Target, an IrrE N-terminal-like domain-containing protein from Ligilactobacillus salivarius: MTTQKTINNLYHEFNTYDVKRILKMKNIPVLYYPLGNVTLGYTATIKRIKTITVDNSLNEIQTDFILGHELSHVLNNDIGTPYYRRVGSFSAISKKEKQANNLSLGLLACRYELDKYSRDMQIKQLGLSDFLD

Starting design, an 88-residue minibinder: SGLSLDEIIAKINAEIEEEAKKPSFSLEKTKKILEKYLNPAQVDDVVEEMEIQSELVLKHTKFENEAEMRNQVATLYRSVVYIVLKNQ

The target site combines strand residues, including Leu31, Tyr33, Tyr42, Thr45 and Ile46, with loops bearing Pro34 to Thr39, Lys47, Pro82 and Tyr84. The binder meets it mainly with helices 3 and 4. All structures and binding effects here are computed, not measured. Each step modifies the best design so far, called the incumbent.

Step 1. Binder Glu49, in helix 3, rests against target Ile46 and Lys47 and hydrogen-bonds to the Lys47 backbone. Does E49F improve predicted binding, or is it a liability?

Result: It's a large liability. No reliable pose emerges, but phenylalanine's side chain cannot make that hydrogen bond, a plausible cause.

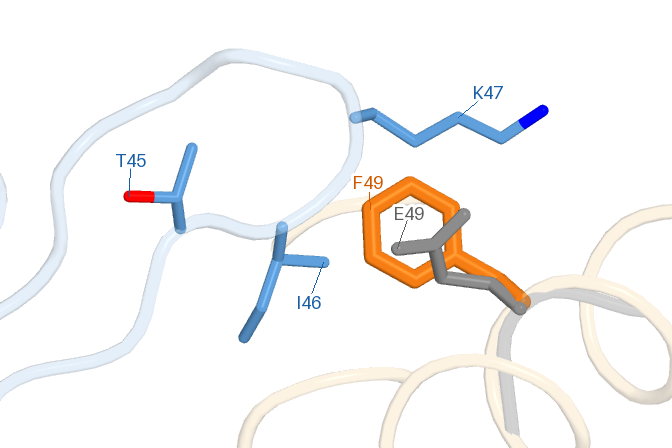
E49F laid onto the incumbent's pose, with the old side chain gray, the new one orange, and target Thr45, Ile46 and Lys47 blue. Throughout, dashed lines are the polar contacts of just the one model drawn; the text counts only contacts that most of the models share.

Step 2. Binder Ser79, in helix 4, hydrogen-bonds to target Tyr42 and Thr53. Might the S79L variant be expected to bind more poorly?

Result: Yes, poorer binding is expected. Leucine meets target Leu31 and Ile46, but binder Thr75 loses target Tyr42 and binder Ile83 loses target Pro29. The added bulk may displace the helix.

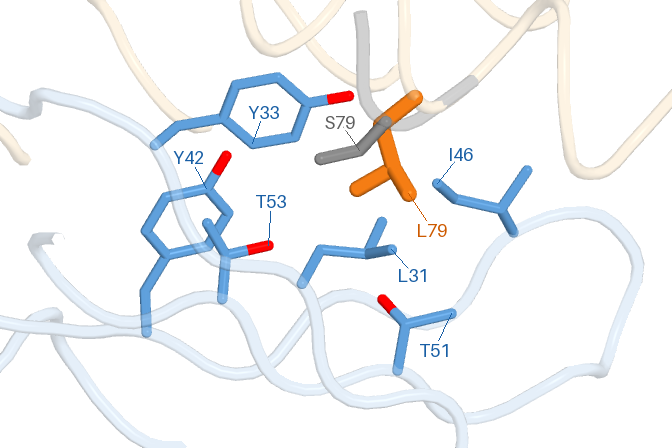
S79L among target Leu31, Tyr42, Ile46 and Thr53.

Step 3. Binder Gln53, in helix 3, hydrogen-bonds to the target's Thr45 backbone and lies against its Ile46. Binder Glu68, in helix 4, grazes target Val38 and Tyr84. Is Q53Y+E68Q predicted to bind worse than the incumbent?

Result: Yes, far worse, with no dependable pose. Losing glutamine's hydrogen bond may matter, though the two replacements are not separated.

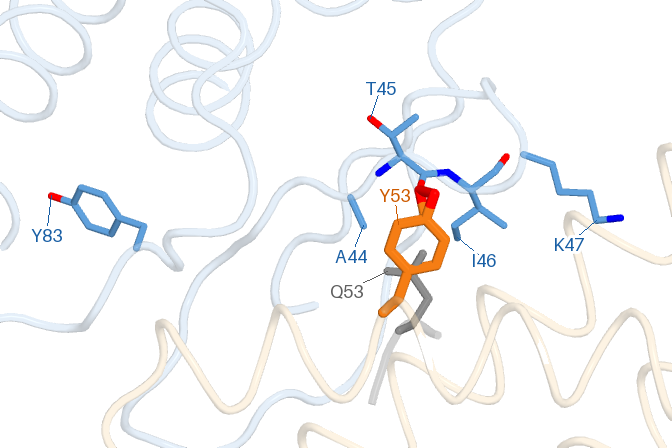
Q53Y beside target Thr45, Ile46 and Tyr83.

Step 4. Binder Leu56, in helix 3, has no consistent target contact. Is L56G predicted to be an improvement on the incumbent?

Result: No, a setback, and the binder's placement is uncertain. Contacts do not explain this; glycine may destabilize the helix.

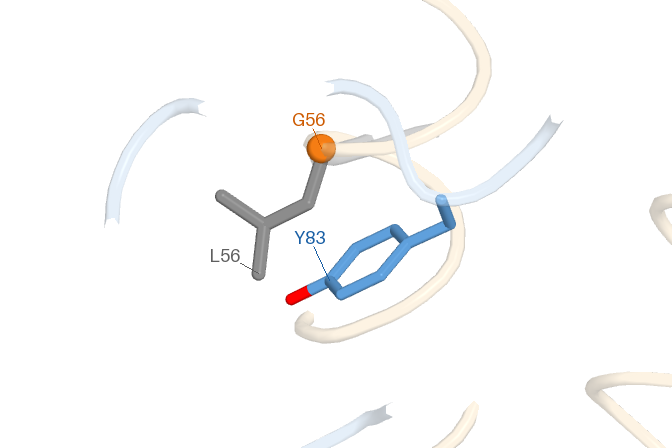
L56G laid onto the incumbent's pose, with target Tyr83.

Step 5. Binder Gln53 still engages target Thr45 and Ile46. If Q53M went in alone, would the modelled complex be more or less stable?

Result: Much less stable, without a trustworthy pose. Methionine is similar in size but lacks the amide, suggesting that the target strand's backbone needs a polar partner here.

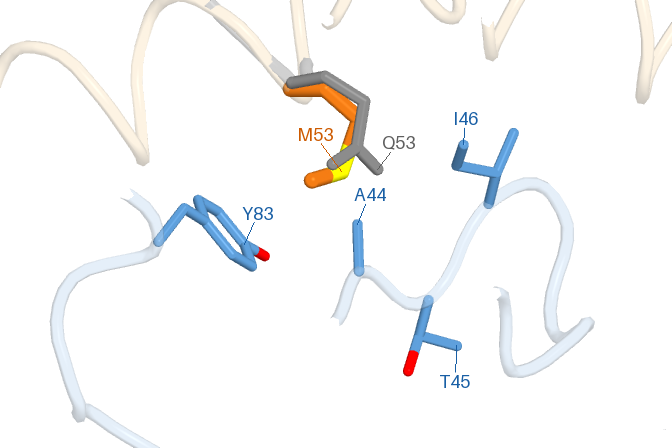
Q53M laid onto the incumbent's pose, near target Ala44, Thr45 and Ile46.

Step 6. In a binder loop, Lys62 brushes target Tyr84, while binder Glu64 makes no lasting contact. Does K62V+E64Y improve predicted binding, or is it a liability?

Result: Neither; it's neutral, and the incumbent stays. The valine's backbone hydrogen-bonds to target Tyr84 and the new tyrosine skims target Val38, apparently adding little.

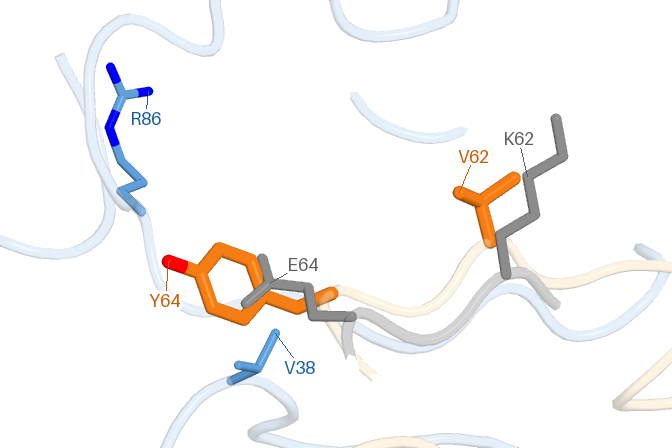
K62V+E64Y with target Val38 and Arg86.

Step 7. In helix 4, binder Leu76 leans on target Tyr42. Binder Arg78 lies against target Tyr33 and hydrogen-bonds to it through its own backbone. Might L76M+R78V be expected to bind more poorly?

Result: No; binding should be similar, and the pair is not kept. Both new side chains retain the tyrosine packing, although the hydrogen bond disappears. Nonpolar contact may suffice, or the two effects may cancel.

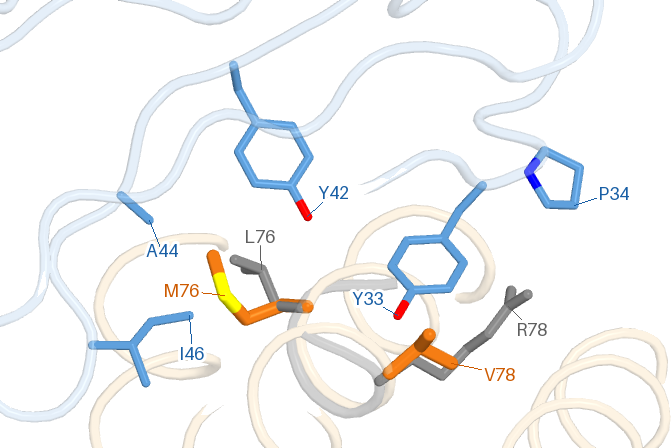
L76M+R78V with target Tyr33 and Tyr42.

Step 8. Binder Ser79 bonds to target Tyr42 and Thr53, and binder Tyr82, a helical turn away, rests on target Leu31. Is S79Y+Y82I predicted to bind worse than the incumbent?

Result: Yes, far worse, and no convincing pose is found. Crowding at binder position 79 would fit the leucine result, but removing the ring at 82 could also contribute.

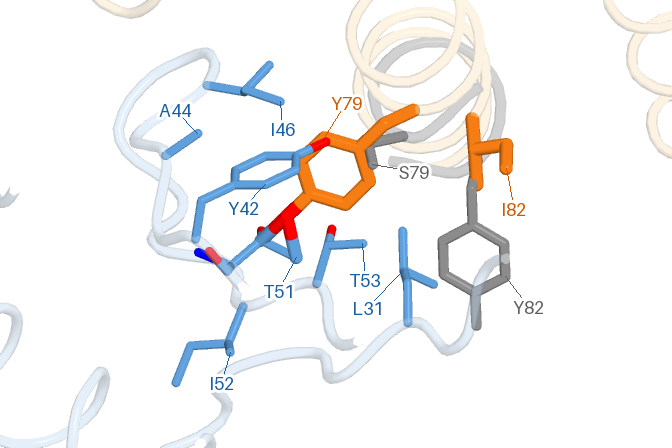
S79Y+Y82I among target Leu31, Tyr42, Ile46 and Thr53.

Step 9. S79A removes the hydroxyl that links binder Ser79 to target Tyr42 and Thr53. Is this variant predicted to improve on the incumbent?

Result: Yes, an improvement, and it becomes the incumbent. Alanine lightly touches target Leu31, Tyr33, Tyr42, Ile46 and Thr53, while binder Thr75 loses its packing against target Tyr33. This largely hydrophobic patch may suit a methyl group better than a hydroxyl, which must shed water to enter.

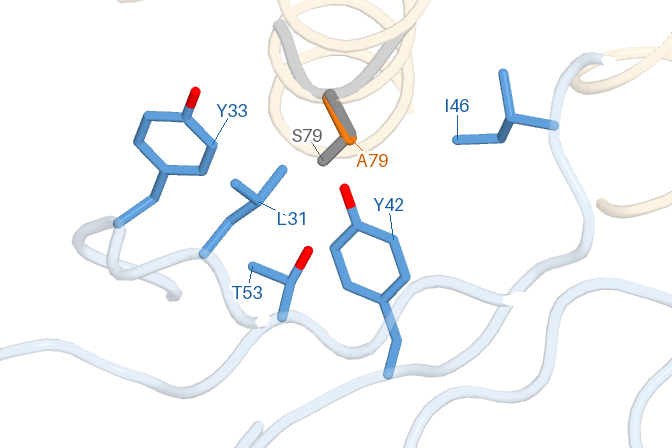
S79A among target Leu31, Tyr33, Tyr42, Ile46 and Thr53.

Step 10. Binder Thr61, in the loop, just reaches target Pro82 and Tyr84. The backbone of binder Leu76 now hydrogen-bonds to target Tyr42. If T61M+L76A went in, would the modelled complex be more or less stable?

Result: More stable, and both replacements carry forward. Methionine settles against target Thr39, Tyr42 and Pro82, while alanine only grazes that tyrosine. Binder Thr75 regains target Tyr33 but loses a backbone bond to target Tyr42. Binder Asn71 and Val80 let go of target Leu35 and Ile46, respectively. Alanine may make room for methionine, but neither can be credited alone.

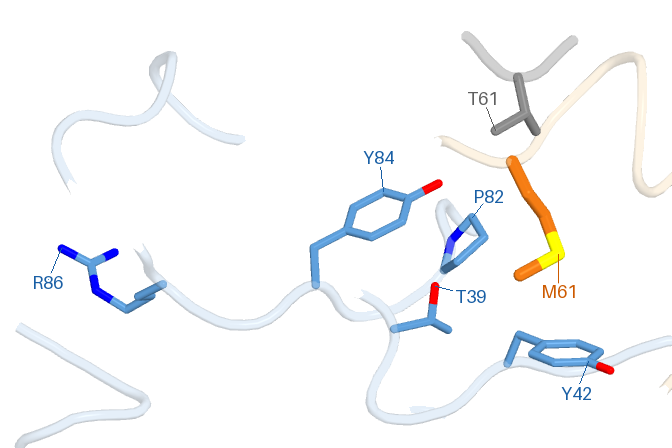
T61M with target Thr39, Tyr42, Pro82 and Tyr84.

Step 11. Binder Glu49 holds target Ile46 and Lys47, and binder Asn71, in helix 4, now hydrogen-bonds to the target's Pro34 backbone. Does E49Q+N71E improve predicted binding, or is it a liability?

Result: It's a severe liability. Glutamine still lies against target Lys47 and the new glutamate brushes target Pro34, but both hydrogen bonds vanish, probably accounting for much of the loss. A new backbone bond from binder His60 to target Tyr84 does not compensate.

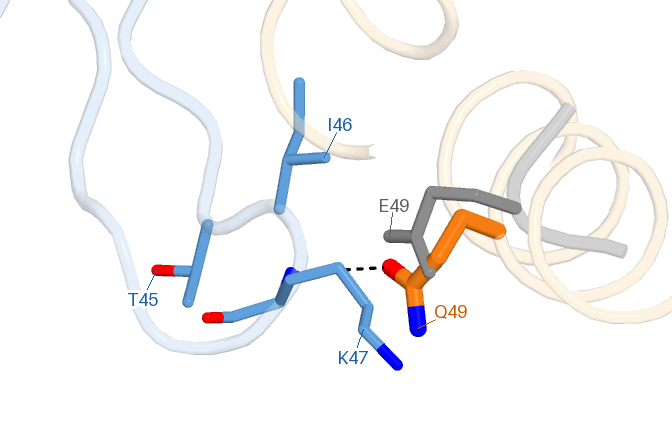
E49Q beside target Thr45, Ile46 and Lys47.

Step 12. Binder Ala79 sits in light contact with target Leu31, Tyr33 and Ile46. Might A79V be expected to bind more poorly?

Result: Yes, poorer binding is expected. Valine presses more closely on those residues, but binder Glu49 loses its packing and hydrogen bond with target Lys47. Even modest bulk here seems to disturb the neighbouring helix's grip.

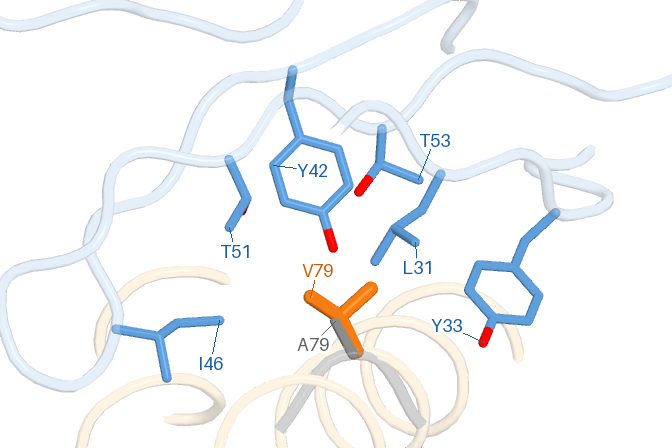
A79V among target Leu31, Tyr33 and Ile46.

Step 13. Binder Glu49 bonds to the target's Lys47 backbone, and binder Ala79 skims the patch around target Leu31. Is E49N+A79L predicted to bind worse than the incumbent?

Result: Yes, far worse. The shorter asparagine scarcely reaches target Ile46 and Lys47 and loses the hydrogen bond. Leucine meets target Leu31 and Ile46, and binder Ile83 again loses target Pro29. Lost reach and crowding probably both contribute.

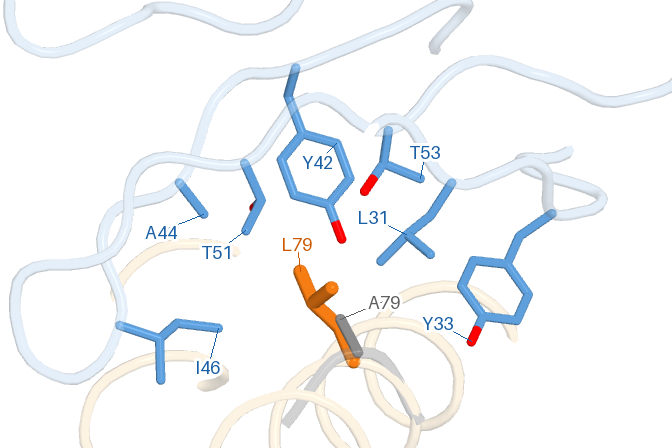
A79L among target Leu31, Tyr33, Tyr42 and Ile46.

Step 14. Binder Gln72, in helix 4, hydrogen-bonds to the backbone of target Leu35. Is Q72H predicted to be an improvement on the incumbent?

Result: No, roughly equal, so glutamine stays. Histidine keeps the bond and adds packing against target Leu35 and Thr39. However, binder Glu68 loses target Val38 and binder Thr75 loses target Leu35, which may offset the gain.

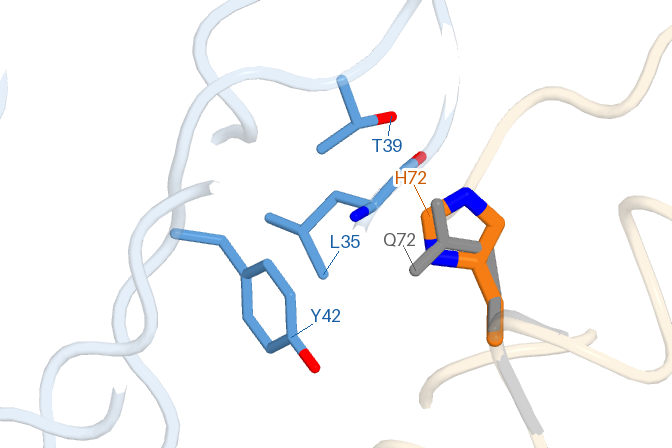
Q72H with target Leu35, Thr39 and Tyr42.

Step 15. Binder Thr75, in helix 4, nestles against target Tyr33 and Leu35. If T75Y went in, would the modelled complex be more or less stable?

Result: Less stable. Tyrosine keeps those contacts, lies against target Pro34 and hydrogen-bonds to its backbone. Binder Asn71 loses its own bond to that backbone, and binder Glu68 leaves target Val38. The large ring appears to gain contacts at its neighbours' expense.

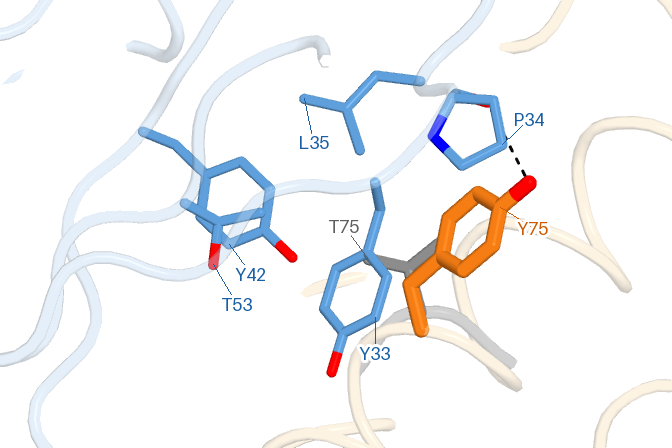
T75Y beside target Tyr33, Pro34 and Leu35.

Step 16. Binder Glu68 rests on target Val38 in the incumbent. Does E68D improve predicted binding, or is it a liability?

Result: It improves predicted binding and carries forward. Aspartate only brushes target Leu35 and Val38, so contacts do not explain the gain. A shorter side chain with the same charge may sit more easily beside this loop.

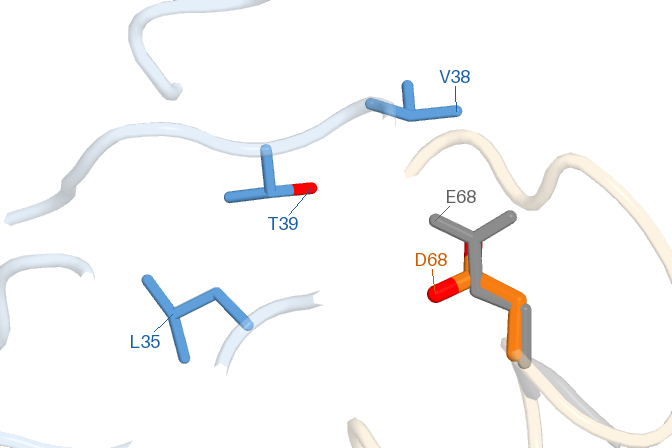
E68D with target Leu35, Val38 and Thr39.

Step 17. Binder Asp45, in helix 3, forms a salt bridge with target Lys47, whose backbone bonds to binder Glu49. Might D45Y+E49R be expected to bind more poorly?

Result: Yes, much poorer binding is expected, and the pose is unresolved. Removing both acids and placing a positive charge near the lysine plausibly turns attraction into repulsion.

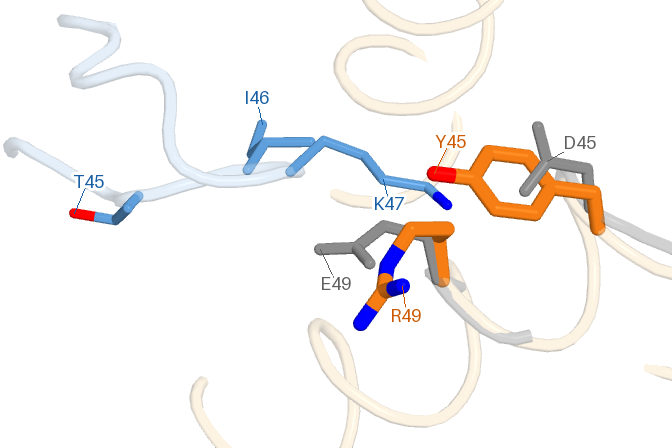
D45Y+E49R laid onto the incumbent's pose, near target Thr45, Ile46 and Lys47.

Step 18. Binder Glu17, in helix 1, grazes target Pro34. Binder Lys62 now lies against target Tyr84 and hydrogen-bonds to it through its own backbone. Is E17M+K62M predicted to bind worse than the incumbent?

Result: No, it's predicted to be better, and both replacements are kept. Binder Met17 has no persistent target contact, while Met62 preserves both interactions with target Tyr84. An uncharged chain may suit that ring, but the contacts do not show which replacement helps.

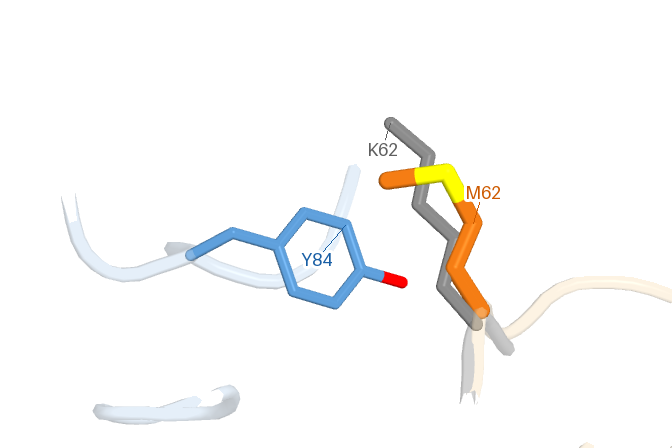
K62M beside target Tyr84.

The highest-ranked design carries E17M+T61M+K62M+E68D+L76A+S79A. It has a confidently modelled interface and is predicted to bind far better than the start.

Its sequence: SGLSLDEIIAKINAEIMEEAKKPSFSLEKTKKILEKYLNPAQVDDVVEEMEIQSELVLKHMMFENEADMRNQVATAYRAVVYIVLKNQ

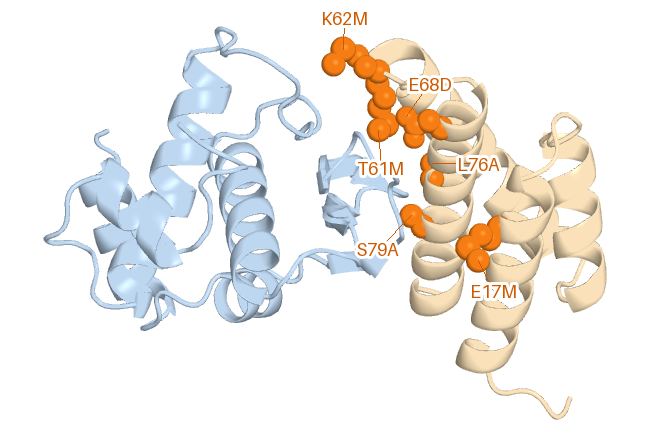
The whole final complex, with the target pale blue, the binder pale orange, and side chains that differ from the start as orange spheres.

On binder helix 3, the predictions favor polar anchors: Asp45 for the charge of target Lys47, Glu49 for that lysine's backbone, and Gln53 for the backbone of target Thr45. Every variant that replaces binder Glu49 or Gln53 fares far worse, although Asp45 is never tested alone.

On helix 4, they favor alanine at position 79, facing the target's strands. Around it, binder Thr75 and Arg78 cover target Tyr33, binder Tyr82 covers target Leu31, and binder Ile83 supplies hydrophobic contact with target Pro29, Ile46, Ile49 and Thr51. Binder Asn71 and Gln72 hydrogen-bond to the target backbone at Pro34 and Leu35, and aspartate is preferred to glutamate at binder position 68. In the binder loop, the favored methionines at 61 and 62 lie against target Tyr42, Pro82 and Tyr84, though each is supported only as half of a pair.

The predictions argue against valine or anything larger at binder position 79, tyrosine at 75, glycine at 56, and nonpolar substitutes for the helix 3 anchors. They favor extra packing only where it leaves those anchors in place.